The target is a HEAT repeat domain-containing protein from Actinomycetes.

Target sequence: MSTSTPPSDDELWQAFVEAEREAIRRQADFHNTARDRPGILRAALAAGAGPWQRRAALDLLAARSDDVPALLEELVDLSLSHGWALAARRAIAGLPKDDLVPLLEPLVLEHLDTADDDEYLRLAELLVHVEAWDLLGRLVARAPVTDDPDTREAADDLTESYSPMWRAEPD

Starting binder: NEAAIRYDLSELDEKLSKFIAAAEKRRANGGARGGEGHQLRFEVEDAEDEFAEALKLFIEYLQ

Folding the sequences together gives this model.
Amino acid sequence: MSTSTPPSDDELWQAFVEAEREAIRRQADFHNTARDRPGILRAALAAGAGPWQRRAALDLLAARSDDVPALLEELVDLSLSHGWALAARRAIAGLPKDDLVPLLEPLVLEHLDTADDDEYLRLAELLVHVEAWDLLGRLVARAPVTDDPDTREAADDLTESYSPMWRAEPD
Amino acid sequence: NEAAIRYDLSELDEKLSKFIAAAEKRRANGGARGGEGHQLRFEVEDAEDEFAEALKLFIEYLQ
């Protein structure tokens, strides 16, 4: 492959496609071969690992939900952070709702005890995304105690849009 | 590598522009309530998140 000629557009495209195929193959190799996937993924999600490690772990968890339950606490934490909320929500949503909601409930309620206005809204967005309507109703019921007008308005808008969903659920 | 830096800055500029556009759309529709109201809020939050992720990845790329 030694050449004095710059690569053509087709060559650039094929090199990109081959890199994509290789990345998918190695992700599958890790998933199918690693002896401690949750331990490796937890370390990669940690703040000290850096954003490229974290992005790779989130991408794997979004593609393969097997390890999501073991990492749910870390994923919920990330769903409240800037720069990771979309990726974390996508990974969380890979778990079926009936399996997800019982695991998610204690984590969400714990975060609500200390949530600021930004974290409150991000929790609401997570619950809408995964359609956890009863839990969303409980979250919105707490909003009237805040002095922040934007948070109160957001809670009112959520109530108007989604209260039929949580009022219709038995239990 | 200056070419790589220009490429990464273009991506950041696109995501920042998307965030600004979402914020301006919400401001222009400041009376929107209910379903449209929360959707506009979520769009701003999502665009901000995409920009923040891209920025963090870019800063580490420079290192």

All structures here are computed, so every effect on binding is a prediction rather than a measurement.

The first variant carries F42M, and its predicted effect is negative. In the starting template, Phe42 on the binder's second helix rests against target Glu125 and Val128. Flexible methionine may replace that flat ring poorly, though the variant has no reliable pose to confirm this.

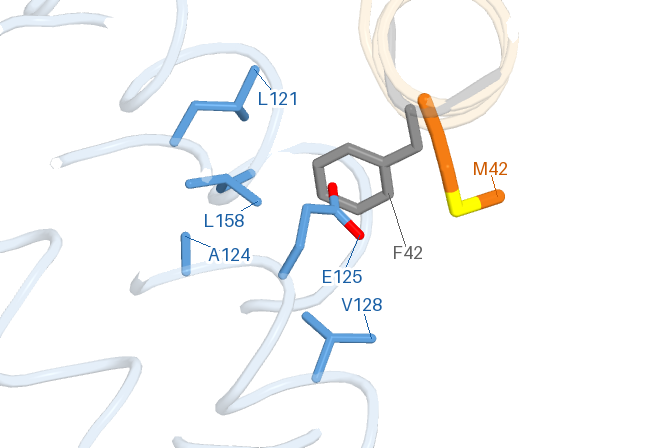
F42M near target Glu125 and Val128, with the old side chain gray, the new one orange and target residues blue. Only one of the repeated predictions is pictured each time, with dashes for its possible hydrogen bonds; the discussion ignores those that don't recur across predictions.

Combining R33H with H38W has a negative predicted effect. The binder's loop residue Arg33 normally forms a salt bridge with target Asp157, while its His38 touches target Leu158 and hydrogen-bonds to Tyr162. The variant cannot be placed with confidence, and either substitution could be responsible.

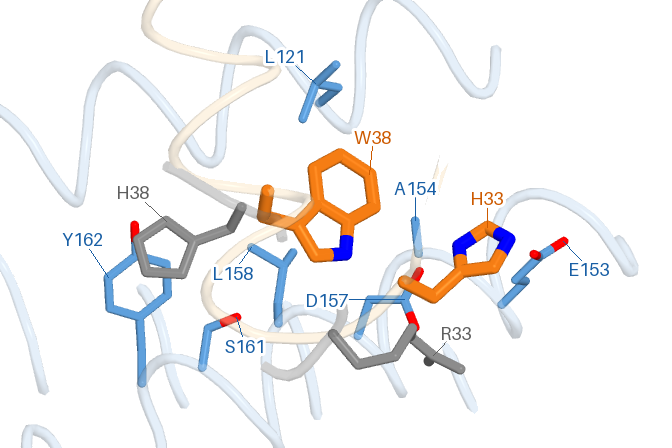
R33H and H38W with target Glu153, Asp157, Leu158 and Tyr162.

For G37R with D46G, the predicted effect is strongly negative. Binder Gly37 only grazes target Asp157, but binder Asp46 pairs with target Arg89. Glycine at 46 would forfeit that salt bridge and could loosen the helix, although no dependable pose emerges and the substitutions are not tested separately.

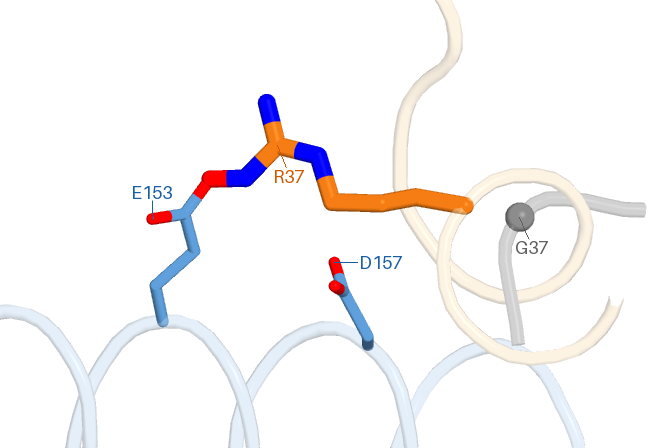
G37R beside target Glu153 and Asp157.

H38F alone gives a negative predicted effect. Phenylalanine keeps a ring but cannot reproduce histidine's hydrogen bond to target Tyr162. With the pose uncertain, a poor fit for the larger ring is just as plausible an explanation.

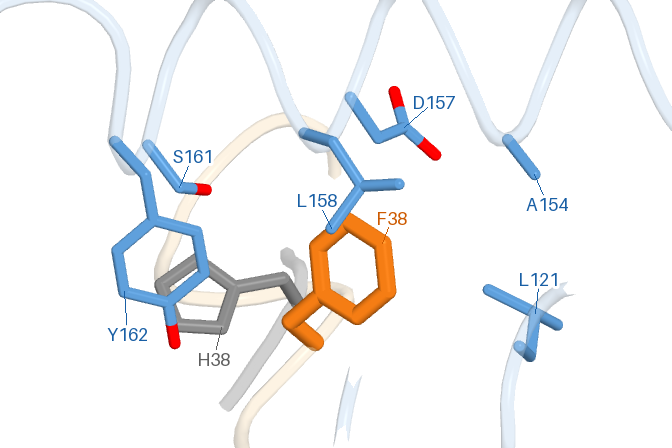
H38F among target Asp157, Leu158 and Tyr162.

The predicted effect of R41M is strongly negative. Binder Arg41 forms salt bridges from the second helix to target Glu153 and Asp157. The variant finds no convincing placement, which suggests that a long, uncharged side chain is insufficient at this acidic patch.

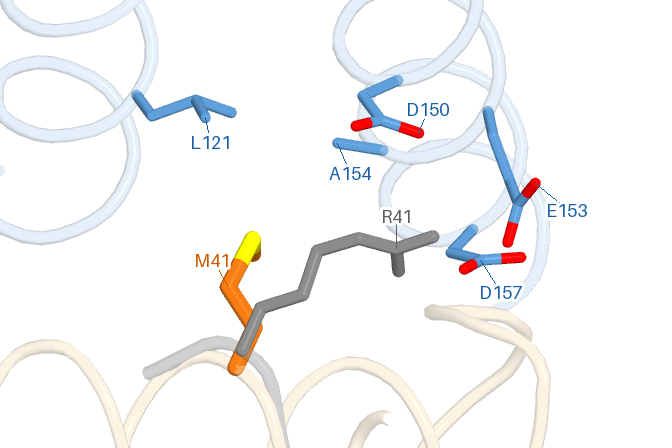
R41M, laid onto the template's pose, near target Asp150, Glu153 and Asp157.

G35K and E48F together produce a large negative predicted effect. In the template, the backbone of Gly35 hydrogen-bonds to target Ser161, and binder Glu48 lightly brushes target His82 and Arg122. These modest contacts do not explain the drop, and the variant's pose is unresolved.

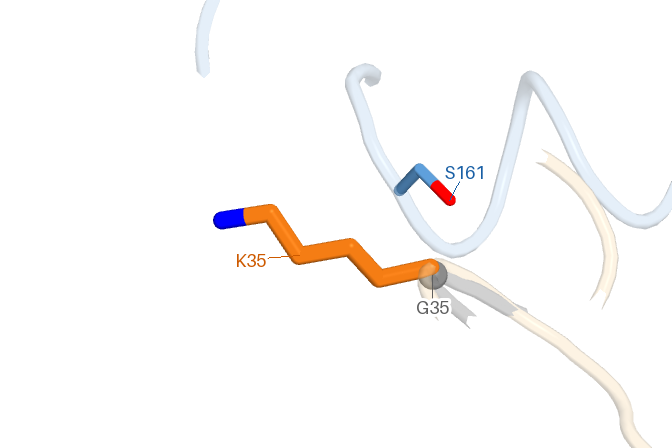
G35K next to target Ser161.

With F42L and K56Y, the prediction is also strongly negative. Binder Phe42 gives up its ring, while binder Lys56, which lies against target Trp84 and hydrogen-bonds to the His82 backbone, becomes a bulky aromatic. Separate parts of the interface may be disturbed, but there is no trustworthy pose to show it.

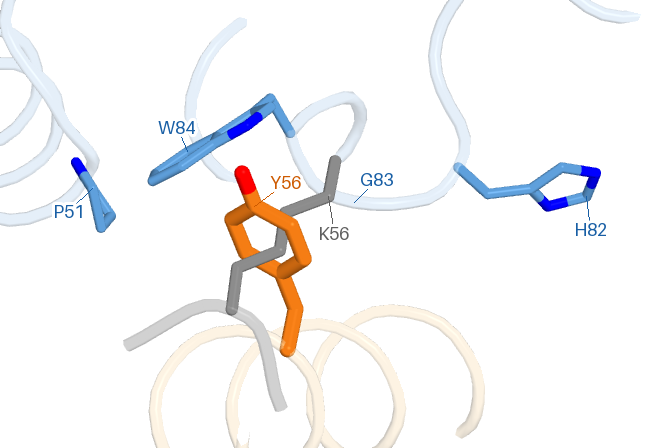
K56Y with target Pro51, His82 and Trp84.

A32R has a negative predicted effect. Ala32, in the binder's loop, only skims target Glu153 and Asp157. Arginine might seem suited to those acids, yet the variant has no well-defined pose, and the cause remains unclear.

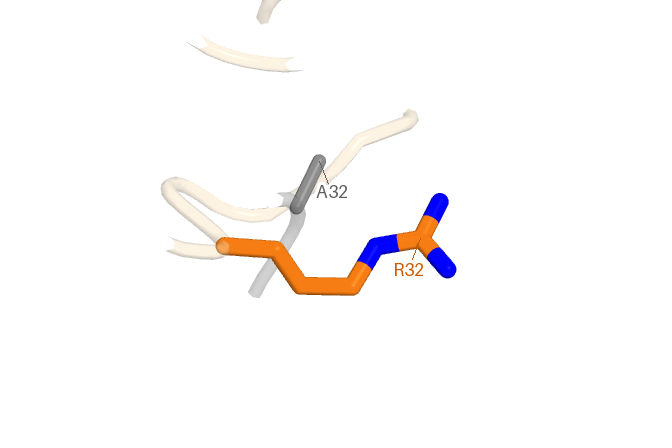
A32R, with no target residue close enough to draw.

For E45R, the predicted effect is positive, and this variant becomes the template. Binder Glu45, midway along the second helix, pairs with target Arg122 but sits near the like-charged Asp118. Arginine instead forms salt bridges with target Asp118 and Glu125 and lies along Leu121. A better match to the acids appears to outweigh its closeness to target Arg122.

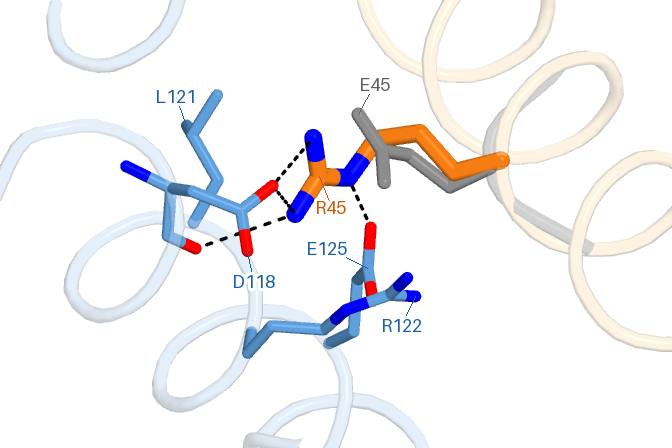
E45R among target Asp118, Leu121, Arg122 and Glu125.

Adding G35R and H38L gives a positive predicted effect, and both are carried forward. Binder Arg35 preserves the backbone hydrogen bond to target Ser161. Binder Leu38 gives up the hydrogen bond to target Tyr162 and nestles against Asp157 and Leu158. Elsewhere, binder Arg41 loses its bridge to target Asp157. Leucine may fit where larger rings do not, but its contribution cannot be separated from that of Arg35, and the rings were tried on an earlier template.

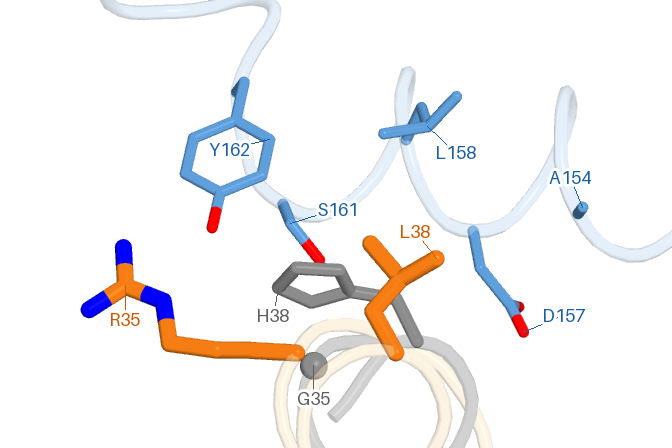
G35R and H38L with target Asp157, Leu158, Ser161 and Tyr162.

The pair D8M and K56E is positive in its predicted effect and joins the template. On the binder's first helix, Asp8 has no lasting target contact, whereas methionine reaches target Trp52. Binder Glu56 stays against target Pro51 and Trp84, trading lysine's bond to the His82 backbone for a salt bridge with Arg54 and a hydrogen bond to Trp84. The nonpolar contact, the new charge pairing or both could account for the gain.

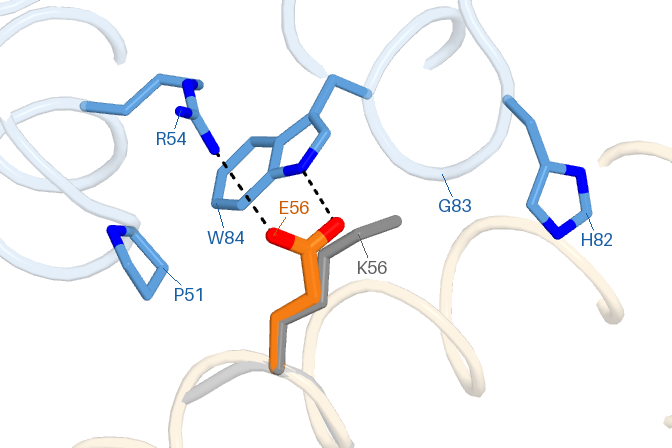
K56E beside target Pro51, Arg54 and Trp84.

Q39E is predicted to be neutral, so the template stands. Neither glutamine nor glutamate at this second-helix position steadily touches the target, which probably explains why the added charge matters little.

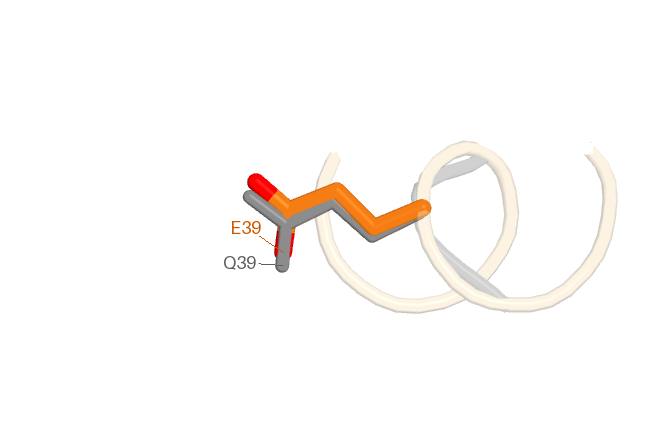
Q39E, with no target residue within drawing range.

A negative predicted effect follows from R33N with L57R. Binder Asn33 loses arginine's contacts with target Glu153 and Asp157, and the bridges from binder Arg26 and Arg41 to target Asp150 also disappear. Binder Arg57 retains leucine's contacts but brings a positive charge close to target Arg55. Both lost attraction and added repulsion may contribute.

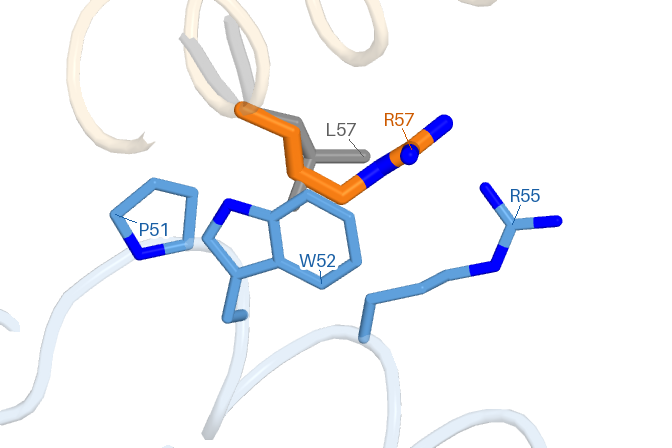
L57R against target Pro51, Trp52 and Arg55.

R35K has an essentially neutral predicted effect and is not kept. Lysine maintains the binder's backbone hydrogen bond to target Ser161 and the contact with Tyr162, so arginine's additional contacts with Ser161 seem dispensable. This casts suspicion on E48F in the earlier pairing with G35K, though the template has since changed.

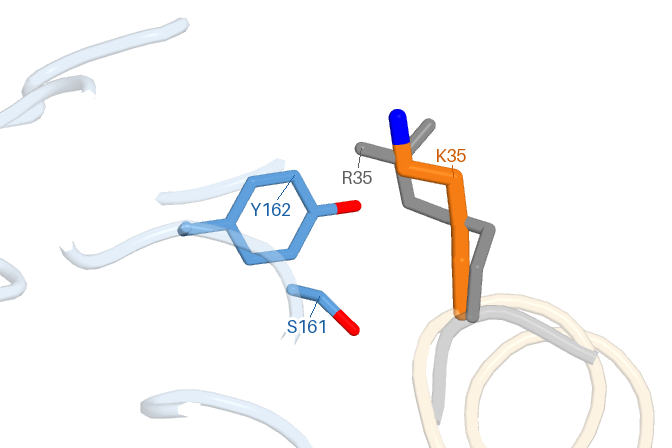
R35K near target Ser161 and Tyr162.

The prediction for R45S is neutral too, and the template retains Arg45. Serine replaces arginine's salt bridges with hydrogen bonds to target Arg122 and Glu125, while binder Asp49 gains bonds to the backbone of target Ala85 and Leu86. Since serine does about as well, E45R may have helped mainly by removing an acid from beside target Asp118.

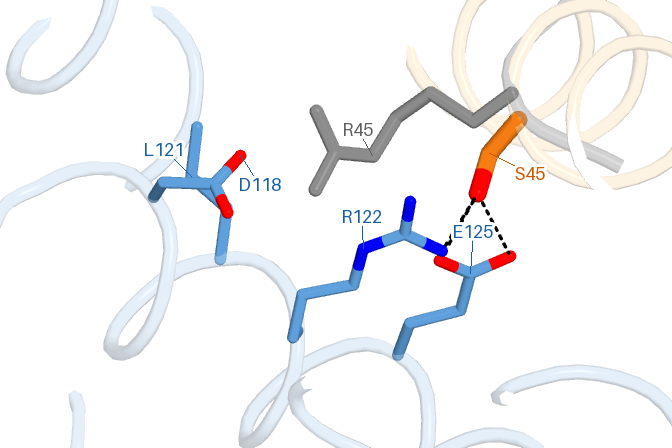
R45S with target Asp118, Arg122 and Glu125.

Together, R41L and E53D have a negative predicted effect. Binder Leu41 loses arginine's salt bridge to target Asp150 and scarcely reaches Leu121, and binder Arg26 loses its own bridge to that aspartate. Binder Asp53 still rests on target Trp84. The contacts point toward position 41, in agreement with R41M, although a cost from E53D cannot be excluded.

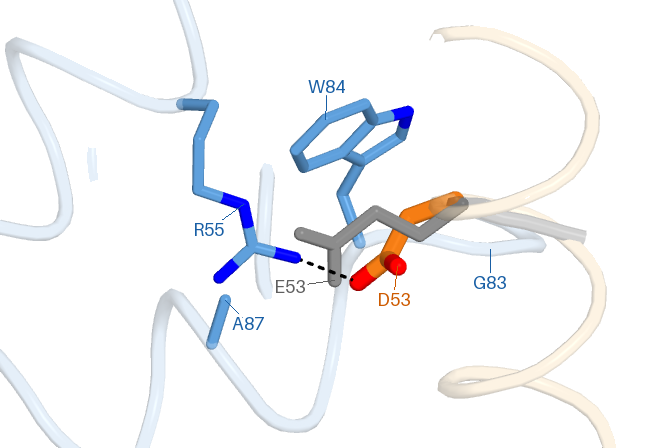
E53D near target Arg55, Gly83 and Trp84.

For R35E with L57F, the predicted effect is negative. Binder Glu35 keeps the backbone bond to target Ser161 but no longer leans on Tyr162. Binder Phe57 adds a contact with target Trp84, while binder Met8 loses target Trp52. An acid may suit this already acidic target helix poorly, or the larger ring may displace the methionine.

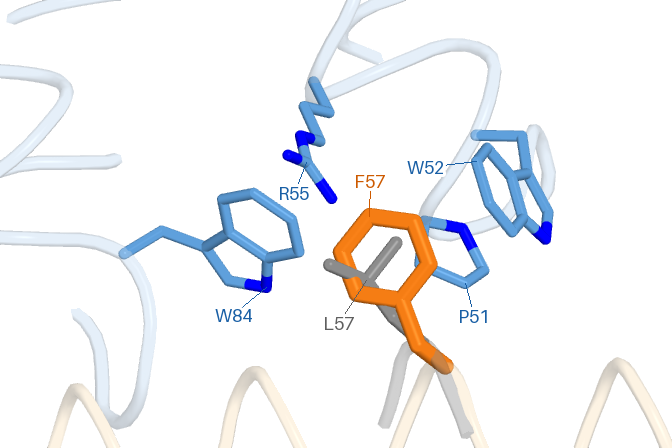
L57F among target Pro51, Trp52, Arg55 and Trp84.

The best design in the series carries D8M, G35R, H38L, E45R and K56E. Their combined predicted effect relative to the start is strongly positive, and the interface is modeled with confidence.

Final binder: NEAAIRYMLSELDEKLSKFIAAAEKRRANGGARGREGLQLRFEVRDAEDEFAEALELFIEYLQ

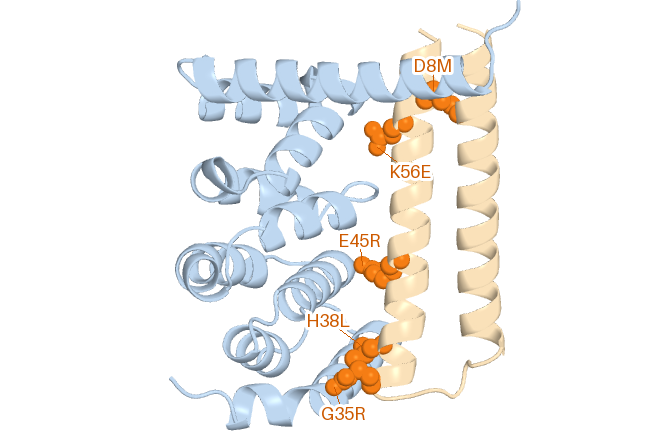
The final complex, with the target pale blue, the binder pale orange and side chains that differ from the start as orange spheres.

The predictions favor a binder that matches the target's charge patch by patch. Facing target Asp150, Glu153 and Asp157, they favor arginine at binder positions 26, 33 and 41, with the clearest evidence at 41. At binder position 45, arginine or serine is preferred to glutamate. Farther along the helix, acids fit: binder Asp46, Asp49, Glu50 and Glu56 pair with target Arg89, Arg122, Arg90 and Arg54, respectively, though none is tested alone.

For packing, the favored design keeps Phe42, sets Leu38 against target Leu158 and Tyr162, and places its Met8 and Leu57 on target Trp52. Either arginine or lysine serves at binder position 35. The predictions discourage nonpolar replacements for binder Arg41, large aromatic rings at 38 and arginine at 32. More tentatively, because the evidence comes from paired substitutions, they also argue against shortening binder Arg33 and against an acid at 35, glycine at 46, phenylalanine at 48, and arginine or phenylalanine at 57.